User: The target is small ribosomal subunit protein bS6 from Clostridia.

Target sequence: MDRKYEMVYILNPTLSDEELAAVTERIKTNVENTSATIDNVDDWGRKRLAYEIDDQKEGNYTVMSFSADAEAPKEIERLMKITDGVMRFLIVRQPA

Starting nanobody, numbered sequentially: EVQLVESGGGLVQAGGSLRLSCVASGIIIERNIMAWYRQPPGNERDWVATIIDNSPMYADSVKGRFTVSRDNAKNTLYLQMNSLEPEDTATYYCWDNFNRIWGQGTLVTVSS

Computed backbone of the complex, before any changes:
């Protein structure tokens, strides 16, 4: 039984366009490998941060919507924590 | 130290409105990822709304009824709740994503 989730993540703004694309594809692949289905990926672009993260005052924000069972978000969170270029992320579940 | 203090909860009749406040201390909330969650009686804590910079995201069940905002001068996050339903009854919590801290919660009870 699948649930709907939203994940926002912030990528290091010093990554080149090629590196951003590679990290984005790695995140997509990692999410899909948990049996999640990606419903949408929305690039919110570069935004200022309230606090410096990894010595950066800005970050590239992306919002991904995905559908998955209840166990997938835990694994996705683990994978996001070890993905180079990801400065911060948040996964929320859309309540039924 | 970082602290979040929610207020504004109370008893309200269905169809009514409330505005919740979350006053932050020890951090500056401007452009932070902040969220509201709620825990209905006997249930798990559910996501309600997130604000990223000035861009809000909402749970489907509250879209069009709830509005998240922040007042940077007061270092305060708000949740304006309109057209309240009994199903909105819960303890509402403020969440700071960067520091991974919760407030103590404020109880909202919606009677029919």
């Amino acid at each position: 039984m699948d649930r709907k989730y939203e994940m926002v993540y912030i990528l290091n703004p010093t990554l080149s366009d090629e590196e951003l694309a590679a990290v984005t594809e790695r995140i997509k692949t990692n999410v899909e490998n948990t049996s999640a289905t990606i419903d949408n990926v929305d690039d919110w672009g570069r935004k200022r941060l309230a606090y410096e993260i990894d010595d950066q005052k800005e970050g590239n924000y992306t919002v991904m919507s995905f559908s998955a069972d209840a166990e997938a978000p835990k694994e996705i969170e683990r994978l996001m924590k070890i993905t180079d270029g990801v400065m911060r992320f948040l996964i929320v579940r859309q309540p039924a | 130290e970082v602290q979040l203090v929610e207020s504004g909860g109370g008893l309200v009749q269905a169809g009514g409105s409330l505005r919740l406040s979350c006053v932050a201390s020890g951090i500056i909330i401007e452009r932070n990822i902040m969220a509201w969650y709620r825990q209905p009686p006997g249930n798990e804590r559910d996501w309600v709304a997130t604000i990223i910079d000035n861009s809000p995201m909402y749970a489907d069940s509250v879209k069009g009824r709830f509005t998240v905002s922040r007042d940077n001068a007061k270092n305060t996050l708000y949740l304006q709740m309109n057209s309240l339903e009994p199903e909105d009854t819960a303890t509402y919590y403020c969440w700071d994503n960067f520091n991974r801290i919760w407030g103590q919660g404020t109880l909202v009870t919606v009677s029919s």

Expert: Every structure and binding outcome here is computed, and none is measured.

User: Can p.Gly26Ala with p.Ala59Asp be regarded as beneficial for engaging the target?

Expert: No, the pair is predicted to be detrimental. In the starting design, Gly26 in CDR1 grazes target Tyr51, and Ala59 in CDR2 rests against target Pro95. The variant has no reliable pose, so neither replacement can be singled out.

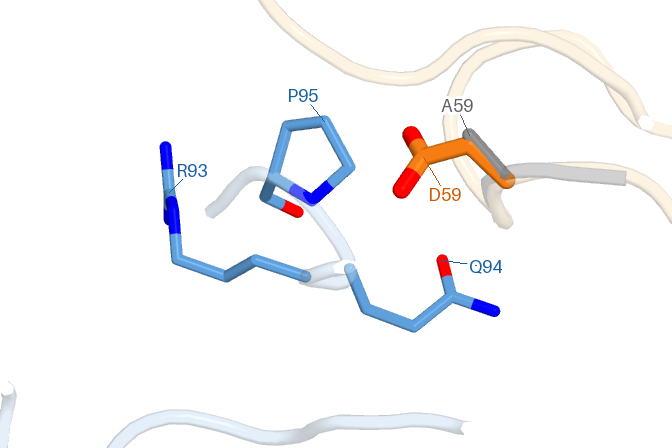
Replacement p.Ala59Asp overlaid on the earlier pose near target Arg93, Gln94 and Pro95, with the old side chain gray, the new orange and target residues blue. Here and below, any dashes link polar atoms that lie close in one sampled model; the description keeps to bonds found in a majority of the models.

User: Does p.Asp53Asn weaken or strengthen the association?

Expert: It weakens the predicted association. The neutral amide cannot keep the salt bridge from Asp53 in CDR2 to target Lys47. That may matter here, though the variant's placement is uncertain.

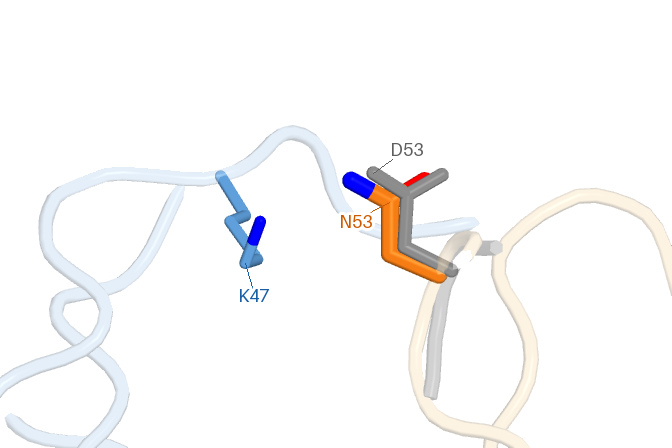
Replacement p.Asp53Asn overlaid on the earlier pose beside target Lys47.

User: Would p.Asn97Glu be worth keeping?

Expert: No, predicted binding declines. Asn97 in CDR3 lightly brushes target Phe89 and Leu90. Glutamate adds length and charge, but without a dependable pose the cause stays unclear.

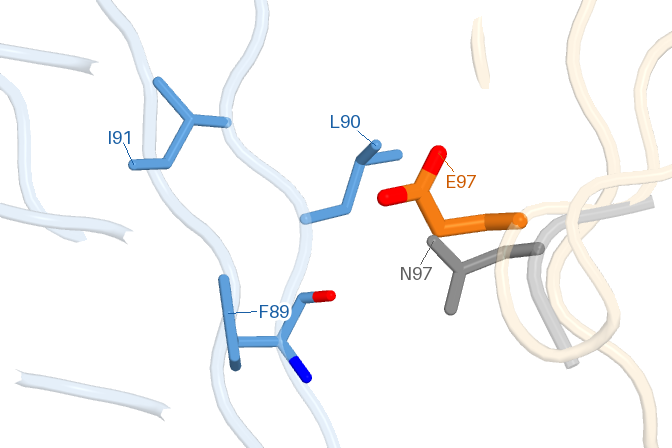
Replacement p.Asn97Glu overlaid on the earlier pose near target Phe89, Leu90 and Ile91.

User: I need a binder at least as good as the baseline. Does p.Glu30Ser with p.Ala59Tyr clear that bar?

Expert: No, it is predicted to fall short. Glu30 in CDR1 only skims target Ala50, while tyrosine brings a large ring to the position beside target Pro95. Crowding is possible, but the complex is too uncertain to tell.

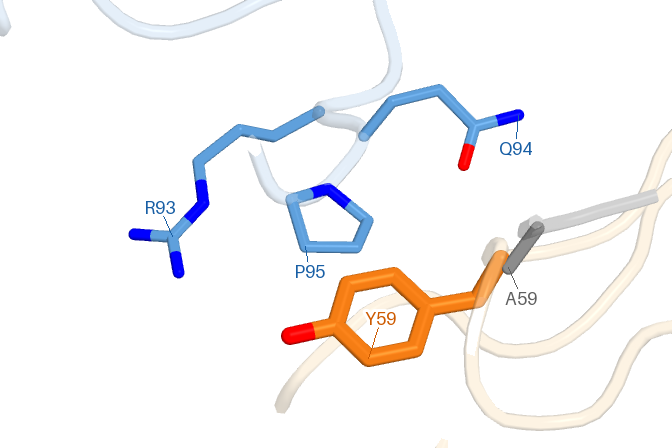
Replacement p.Ala59Tyr near target Arg93, Gln94 and Pro95.

User: I only have budget for improvements. Does p.Met57Lys with p.Ala59Ser qualify?

Expert: It doesn't; predicted binding goes down. Met57 in CDR2 lies against target Glu6, Trp44 and Val63. Lysine could in principle pair with Glu6, and serine adds a hydroxyl near target Pro95, but no trustworthy pose shows what either does.

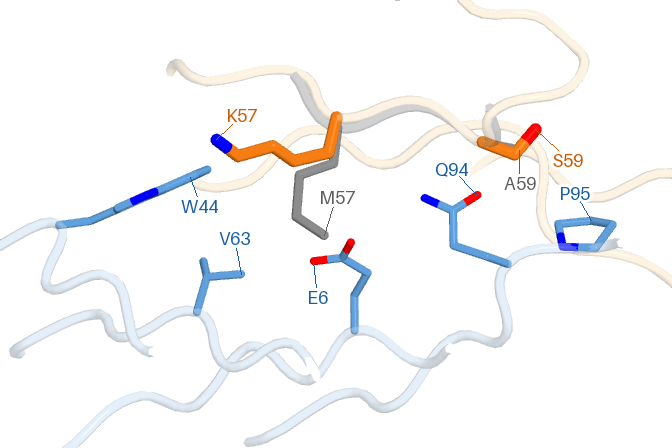
Replacements p.Met57Lys and p.Ala59Ser overlaid on the earlier pose near target Glu6, Trp44, Val63, Gln94 and Pro95.

User: Is p.Thr50Val beneficial?

Expert: No, it is computed to be detrimental. Thr50 in CDR2 sits at the edge of target Leu90 and Val92. Exchanging its hydroxyl for a methyl looks suitable for such greasy neighbors, yet the pose becomes unreliable, and the contacts don't explain why.

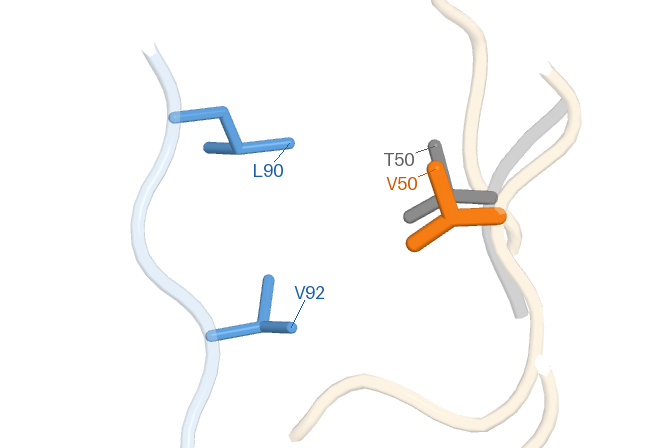
Replacement p.Thr50Val near target Leu90 and Val92.

User: Do p.Ile28Met and p.Ser55Asp together weaken or strengthen the association?

Expert: They weaken it in the prediction, so the starting design remains the baseline. Ile28 in CDR1 hydrogen-bonds through its backbone to target Tyr51, and Ser55 in CDR2 meets target Trp44. A carboxylate may suit that aromatic surface poorly, but the pose is unresolved and either replacement could be responsible.

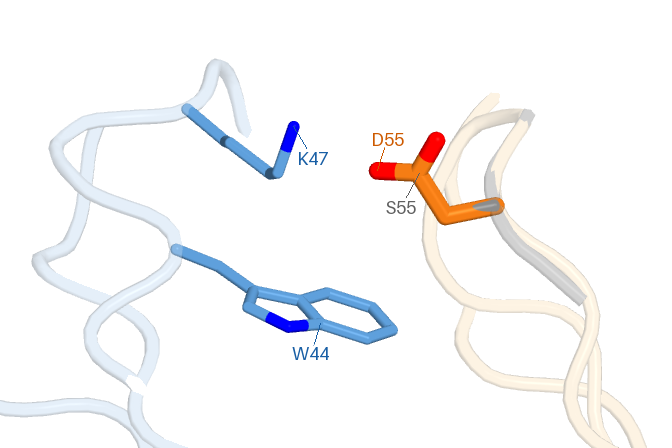
Replacement p.Ser55Asp overlaid on the earlier pose near target Trp44 and Lys47.

User: If p.Phe98Asp were adopted, would it be worth keeping?

Expert: Yes, predicted binding improves greatly, and this becomes the baseline. Phe98 in CDR3 leans on target Ile10, Ile53 and Arg88, whereas Asp98 forms a salt bridge with Arg88. Elsewhere, binder Arg31 gains a backbone hydrogen bond to Arg88, binder Ile33 reaches target Leu90, and binder Asp53 meets target Leu49. Pairing with the arginine apparently seats the loops better than the ring does.

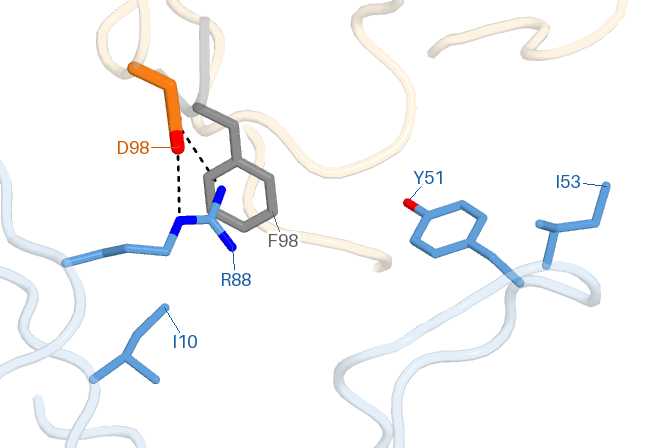
Replacement p.Phe98Asp among target Ile10, Tyr51, Ile53 and Arg88.

User: Does p.Ser55Met with p.Met57Arg at least match that baseline?

Expert: Yes, it is predicted to surpass it, and both replacements carry forward. Ser55 reaches only target Trp44, while Met55 also covers Tyr61 and Val63. Arg57 gives up methionine's contacts with target Val8 and Trp44, keeps Val63, and forms a salt bridge with Glu6. Fuller hydrophobic coverage and charge pairing plausibly both help, though this step cannot separate them.

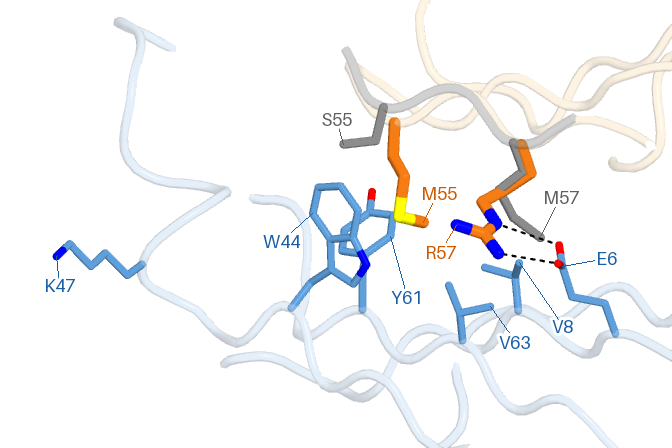
Replacements p.Ser55Met and p.Met57Arg near target Glu6, Val8, Trp44, Tyr61 and Val63.

User: Does p.Tyr58Glu with p.Ala59Leu qualify as an improvement?

Expert: It doesn't; computed binding drops. Position 58 in CDR2 only grazes target Gln94 with either residue. Leu59 touches Gln94 as well as Pro95, but framework Asp60 loses a hydrogen bond to Gln94. The added bulk may disturb that neighboring bond.

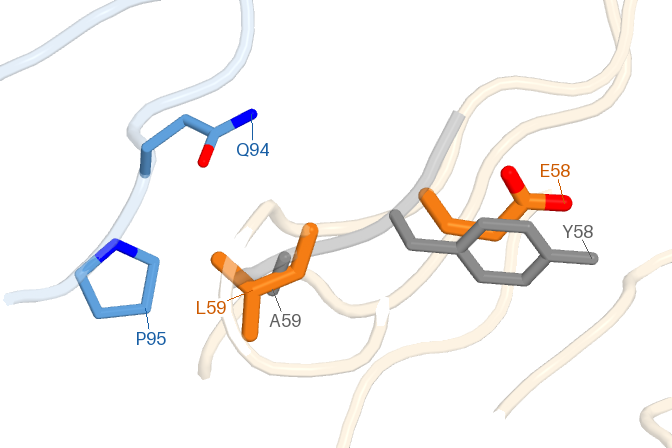
Replacements p.Tyr58Glu and p.Ala59Leu beside target Gln94 and Pro95.

User: Can p.Met55Ile with p.Tyr58Phe be regarded as beneficial?

Expert: No, the pair is predicted to be inconsequential, and the baseline stays. Ile55 keeps target Trp44 and Tyr61 but loses Val63, while Phe58 remains marginal to target Gln94. Another hydrophobic side chain seems tolerable at 55, and the hydroxyl at 58 appears dispensable.

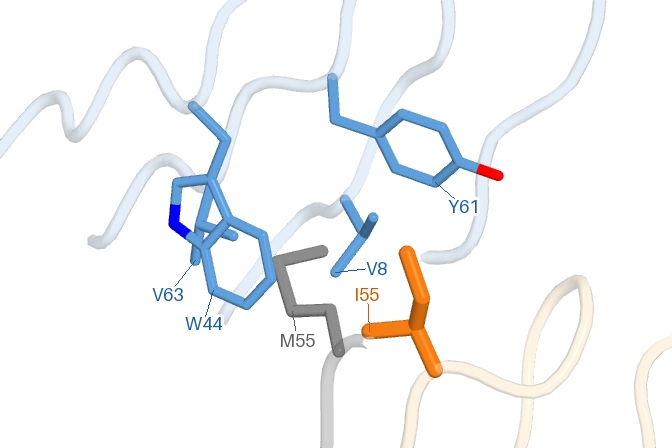
Replacement p.Met55Ile near target Val8, Trp44, Tyr61 and Val63.

User: Do p.Arg57Ser and p.Asp98Asn weaken or strengthen the association?

Expert: They weaken it sharply in the prediction. Ser57 makes no lasting contact, abandoning target Glu6 and Val63, and Asn98 merely brushes target Arg88. Both salt bridges vanish, which suggests that charge pairing matters, without revealing each one's share.

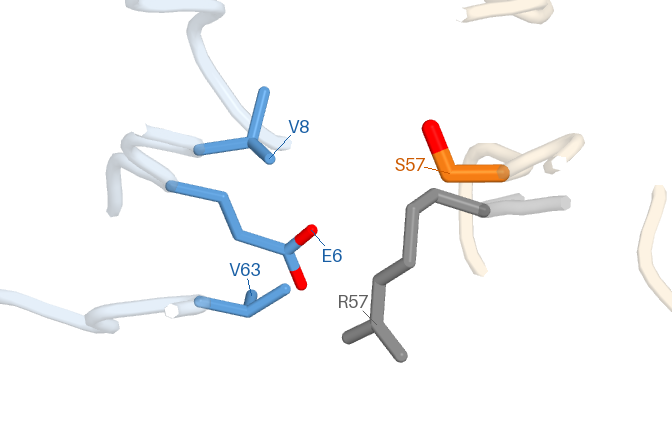
Replacement p.Arg57Ser near target Glu6, Val8 and Val63.

User: Would p.Asp53Asn and p.Asn97Glu be worth keeping together?

Expert: Yes, predicted binding improves, making this the baseline. Before this step, binder Asp53 hydrogen-bonds to target Tyr61. Asn53 instead nestles against the target's Leu49, Ala50 and Tyr51 loop and bonds to the backbone of the latter two, plausibly because an amide can donate hydrogen bonds as well as accept them. Binder Asn54 gains a bond to the backbone of target Arg48, and binder Ile52 reaches target Ile10. Glu97 keeps target Leu90 but loses asparagine's bond to the Phe89 backbone.

Each replacement alone scores worse in the starting design, so the benefit seems to depend on their combination or on the intervening changes.

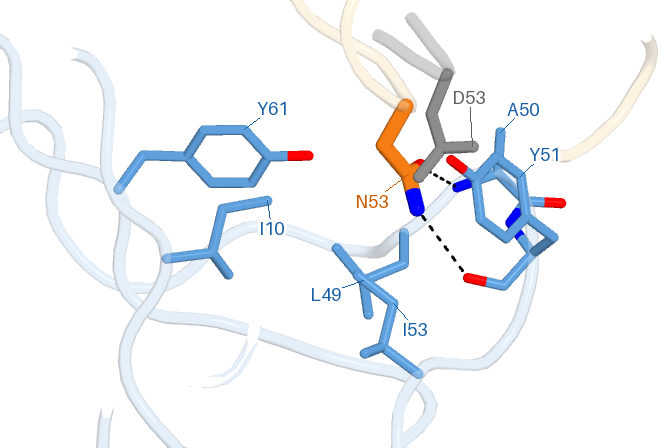
Replacement p.Asp53Asn near target Leu49, Ala50, Tyr51 and Tyr61, with the old binder overlaid on the new pose.

User: Is p.Ile28Asp with p.Asn32Asp at least as good as the baseline?

Expert: Yes, it is predicted to roughly match it, and the baseline is retained. Neither residue at 28 holds a steady contact, and position 32 in CDR1 only skims target Tyr51 and Arg88 either way. Asp32 forms no salt bridge, so a nearby opposite charge is apparently not enough.

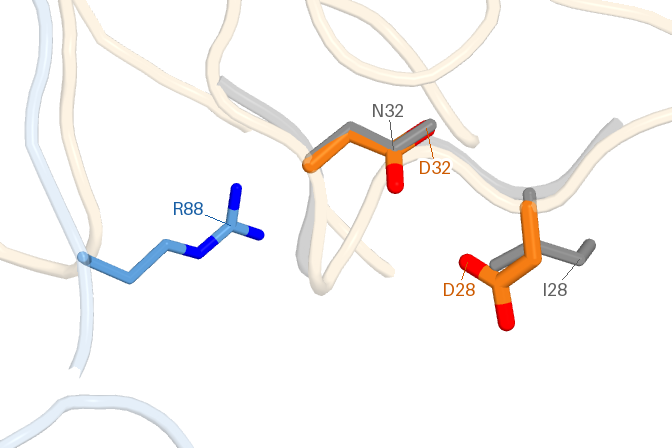
Replacements p.Ile28Asp and p.Asn32Asp, with target Arg88.

User: Does p.Asn53Asp with p.Glu97Thr earn a place in my budget?

Expert: It doesn't; expected binding goes down. Binder Asp53 gains a salt bridge with target Arg88 but surrenders the packing and backbone bonds along the Leu49 to Tyr51 loop. The shorter Thr97 hardly reaches target Leu90. The new bridge seems not to repay these combined losses.

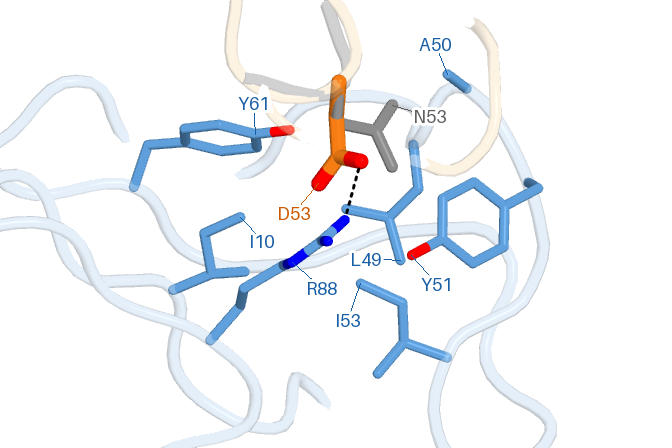
Replacement p.Asn53Asp near target Leu49, Ala50, Tyr51 and Arg88.

User: Is p.Asn53Phe with p.Asp98Arg beneficial?

Expert: No, it is predicted to be strongly detrimental. Phe53 contacts target Ile10, Tyr51 and Ile53 but cannot make the amide's hydrogen bonds. Arg98 loses steady contact, plausibly repelled by target Arg88. Binder Trp95 picks up target Leu90, while binder Ile52, Met55 and Glu97 lose target Ile10, Val63 and Leu90, respectively. Either replacement could drive the disruption.

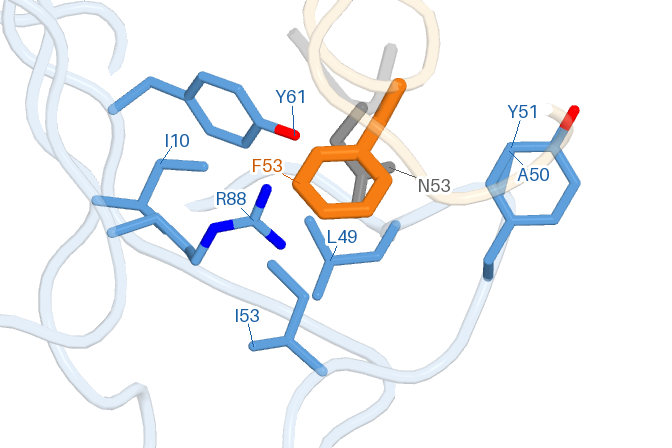
Replacement p.Asn53Phe near target Ile10, Tyr51, Ile53 and Arg88.

User: Do p.Ala59Tyr and p.Glu97Trp weaken or strengthen the association?

Expert: They greatly weaken the modelled association. Tyr59 still meets target Pro95 and Trp97 still meets target Leu90, so the rings find no new partners. Meanwhile binder Asp60 loses its backbone hydrogen bond to target Gln94, and binder Met55 loses target Val63. The extra bulk may push the surfaces out of register.

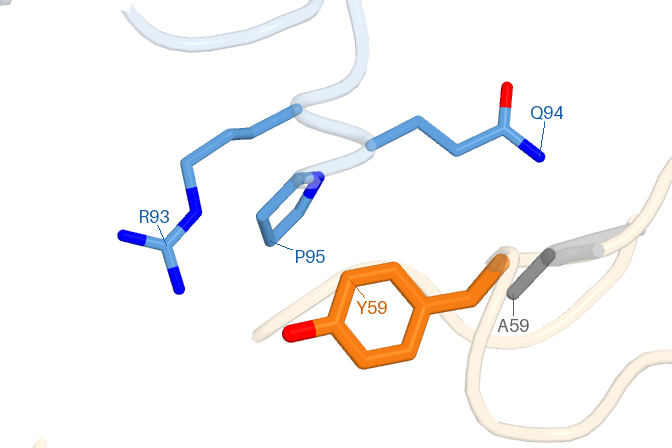
Replacement p.Ala59Tyr beside target Arg93, Gln94 and Pro95.

User: Would p.Asn32Ile be worth adopting?

Expert: No, predicted binding declines. Like asparagine, Ile32 only grazes target Tyr51 and Arg88. However, neighboring binder Arg31 loses its packing and backbone hydrogen bond with Tyr51, and binder Ile52 loses target Ile10. The branched, nonpolar side chain may reshape CDR1.

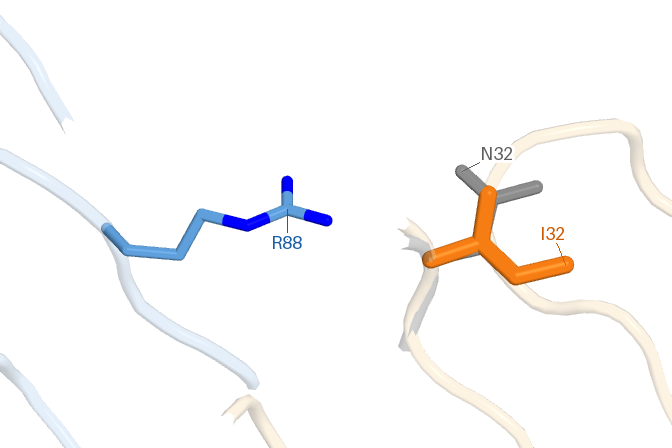
Replacement p.Asn32Ile near target Arg88.

User: Which design is best overall?

Expert: The one carrying p.Asp53Asn, p.Ser55Met, p.Met57Arg, p.Asn97Glu and p.Phe98Asp. Its interface is confidently modelled, and its predicted binding is far better than the starting design's.

Final sequence: EVQLVESGGGLVQAGGSLRLSCVASGIIIERNIMAWYRQPPGNERDWVATIINNMPRYADSVKGRFTVSRDNAKNTLYLQMNSLEPEDTATYYCWDEDNRIWGQGTLVTVSS

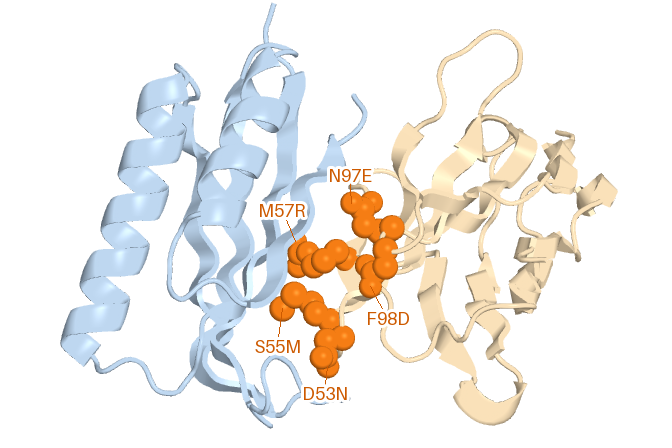
The whole final complex, with the target pale blue, the binder pale orange and side chains that differ from the start as orange spheres.

User: What does this target want from a binder?

Expert: The predictions favor charge pairs around a hydrophobic strand surface. The clearest gain is binder Asp98 facing target Arg88, joined by Arg57 facing target Glu6 and framework Asp46 facing target Arg93. Between them, they favor a hydrophobic residue at binder position 55 over target Trp44 and Tyr61, with binder Ile33, Trp47 and Ile52 covering target Leu90, Val92, Val8 and Ile10.

In this setting, they also favor Asn53 and Asn54 bonding to the backbone of the target's Arg48 to Tyr51 stretch, alongside Glu97 against target Leu90. Binder Arg31 and Asp60 hold target Tyr51 and Gln94 through hydrogen bonds, apparently helped by a polar residue at 32 and a small one at 59.

They argue against removing the charges at 57 and 98, reversing the charge at 98, adding rings at 53 or 97, and enlarging Ala59, although all that evidence comes from paired replacements.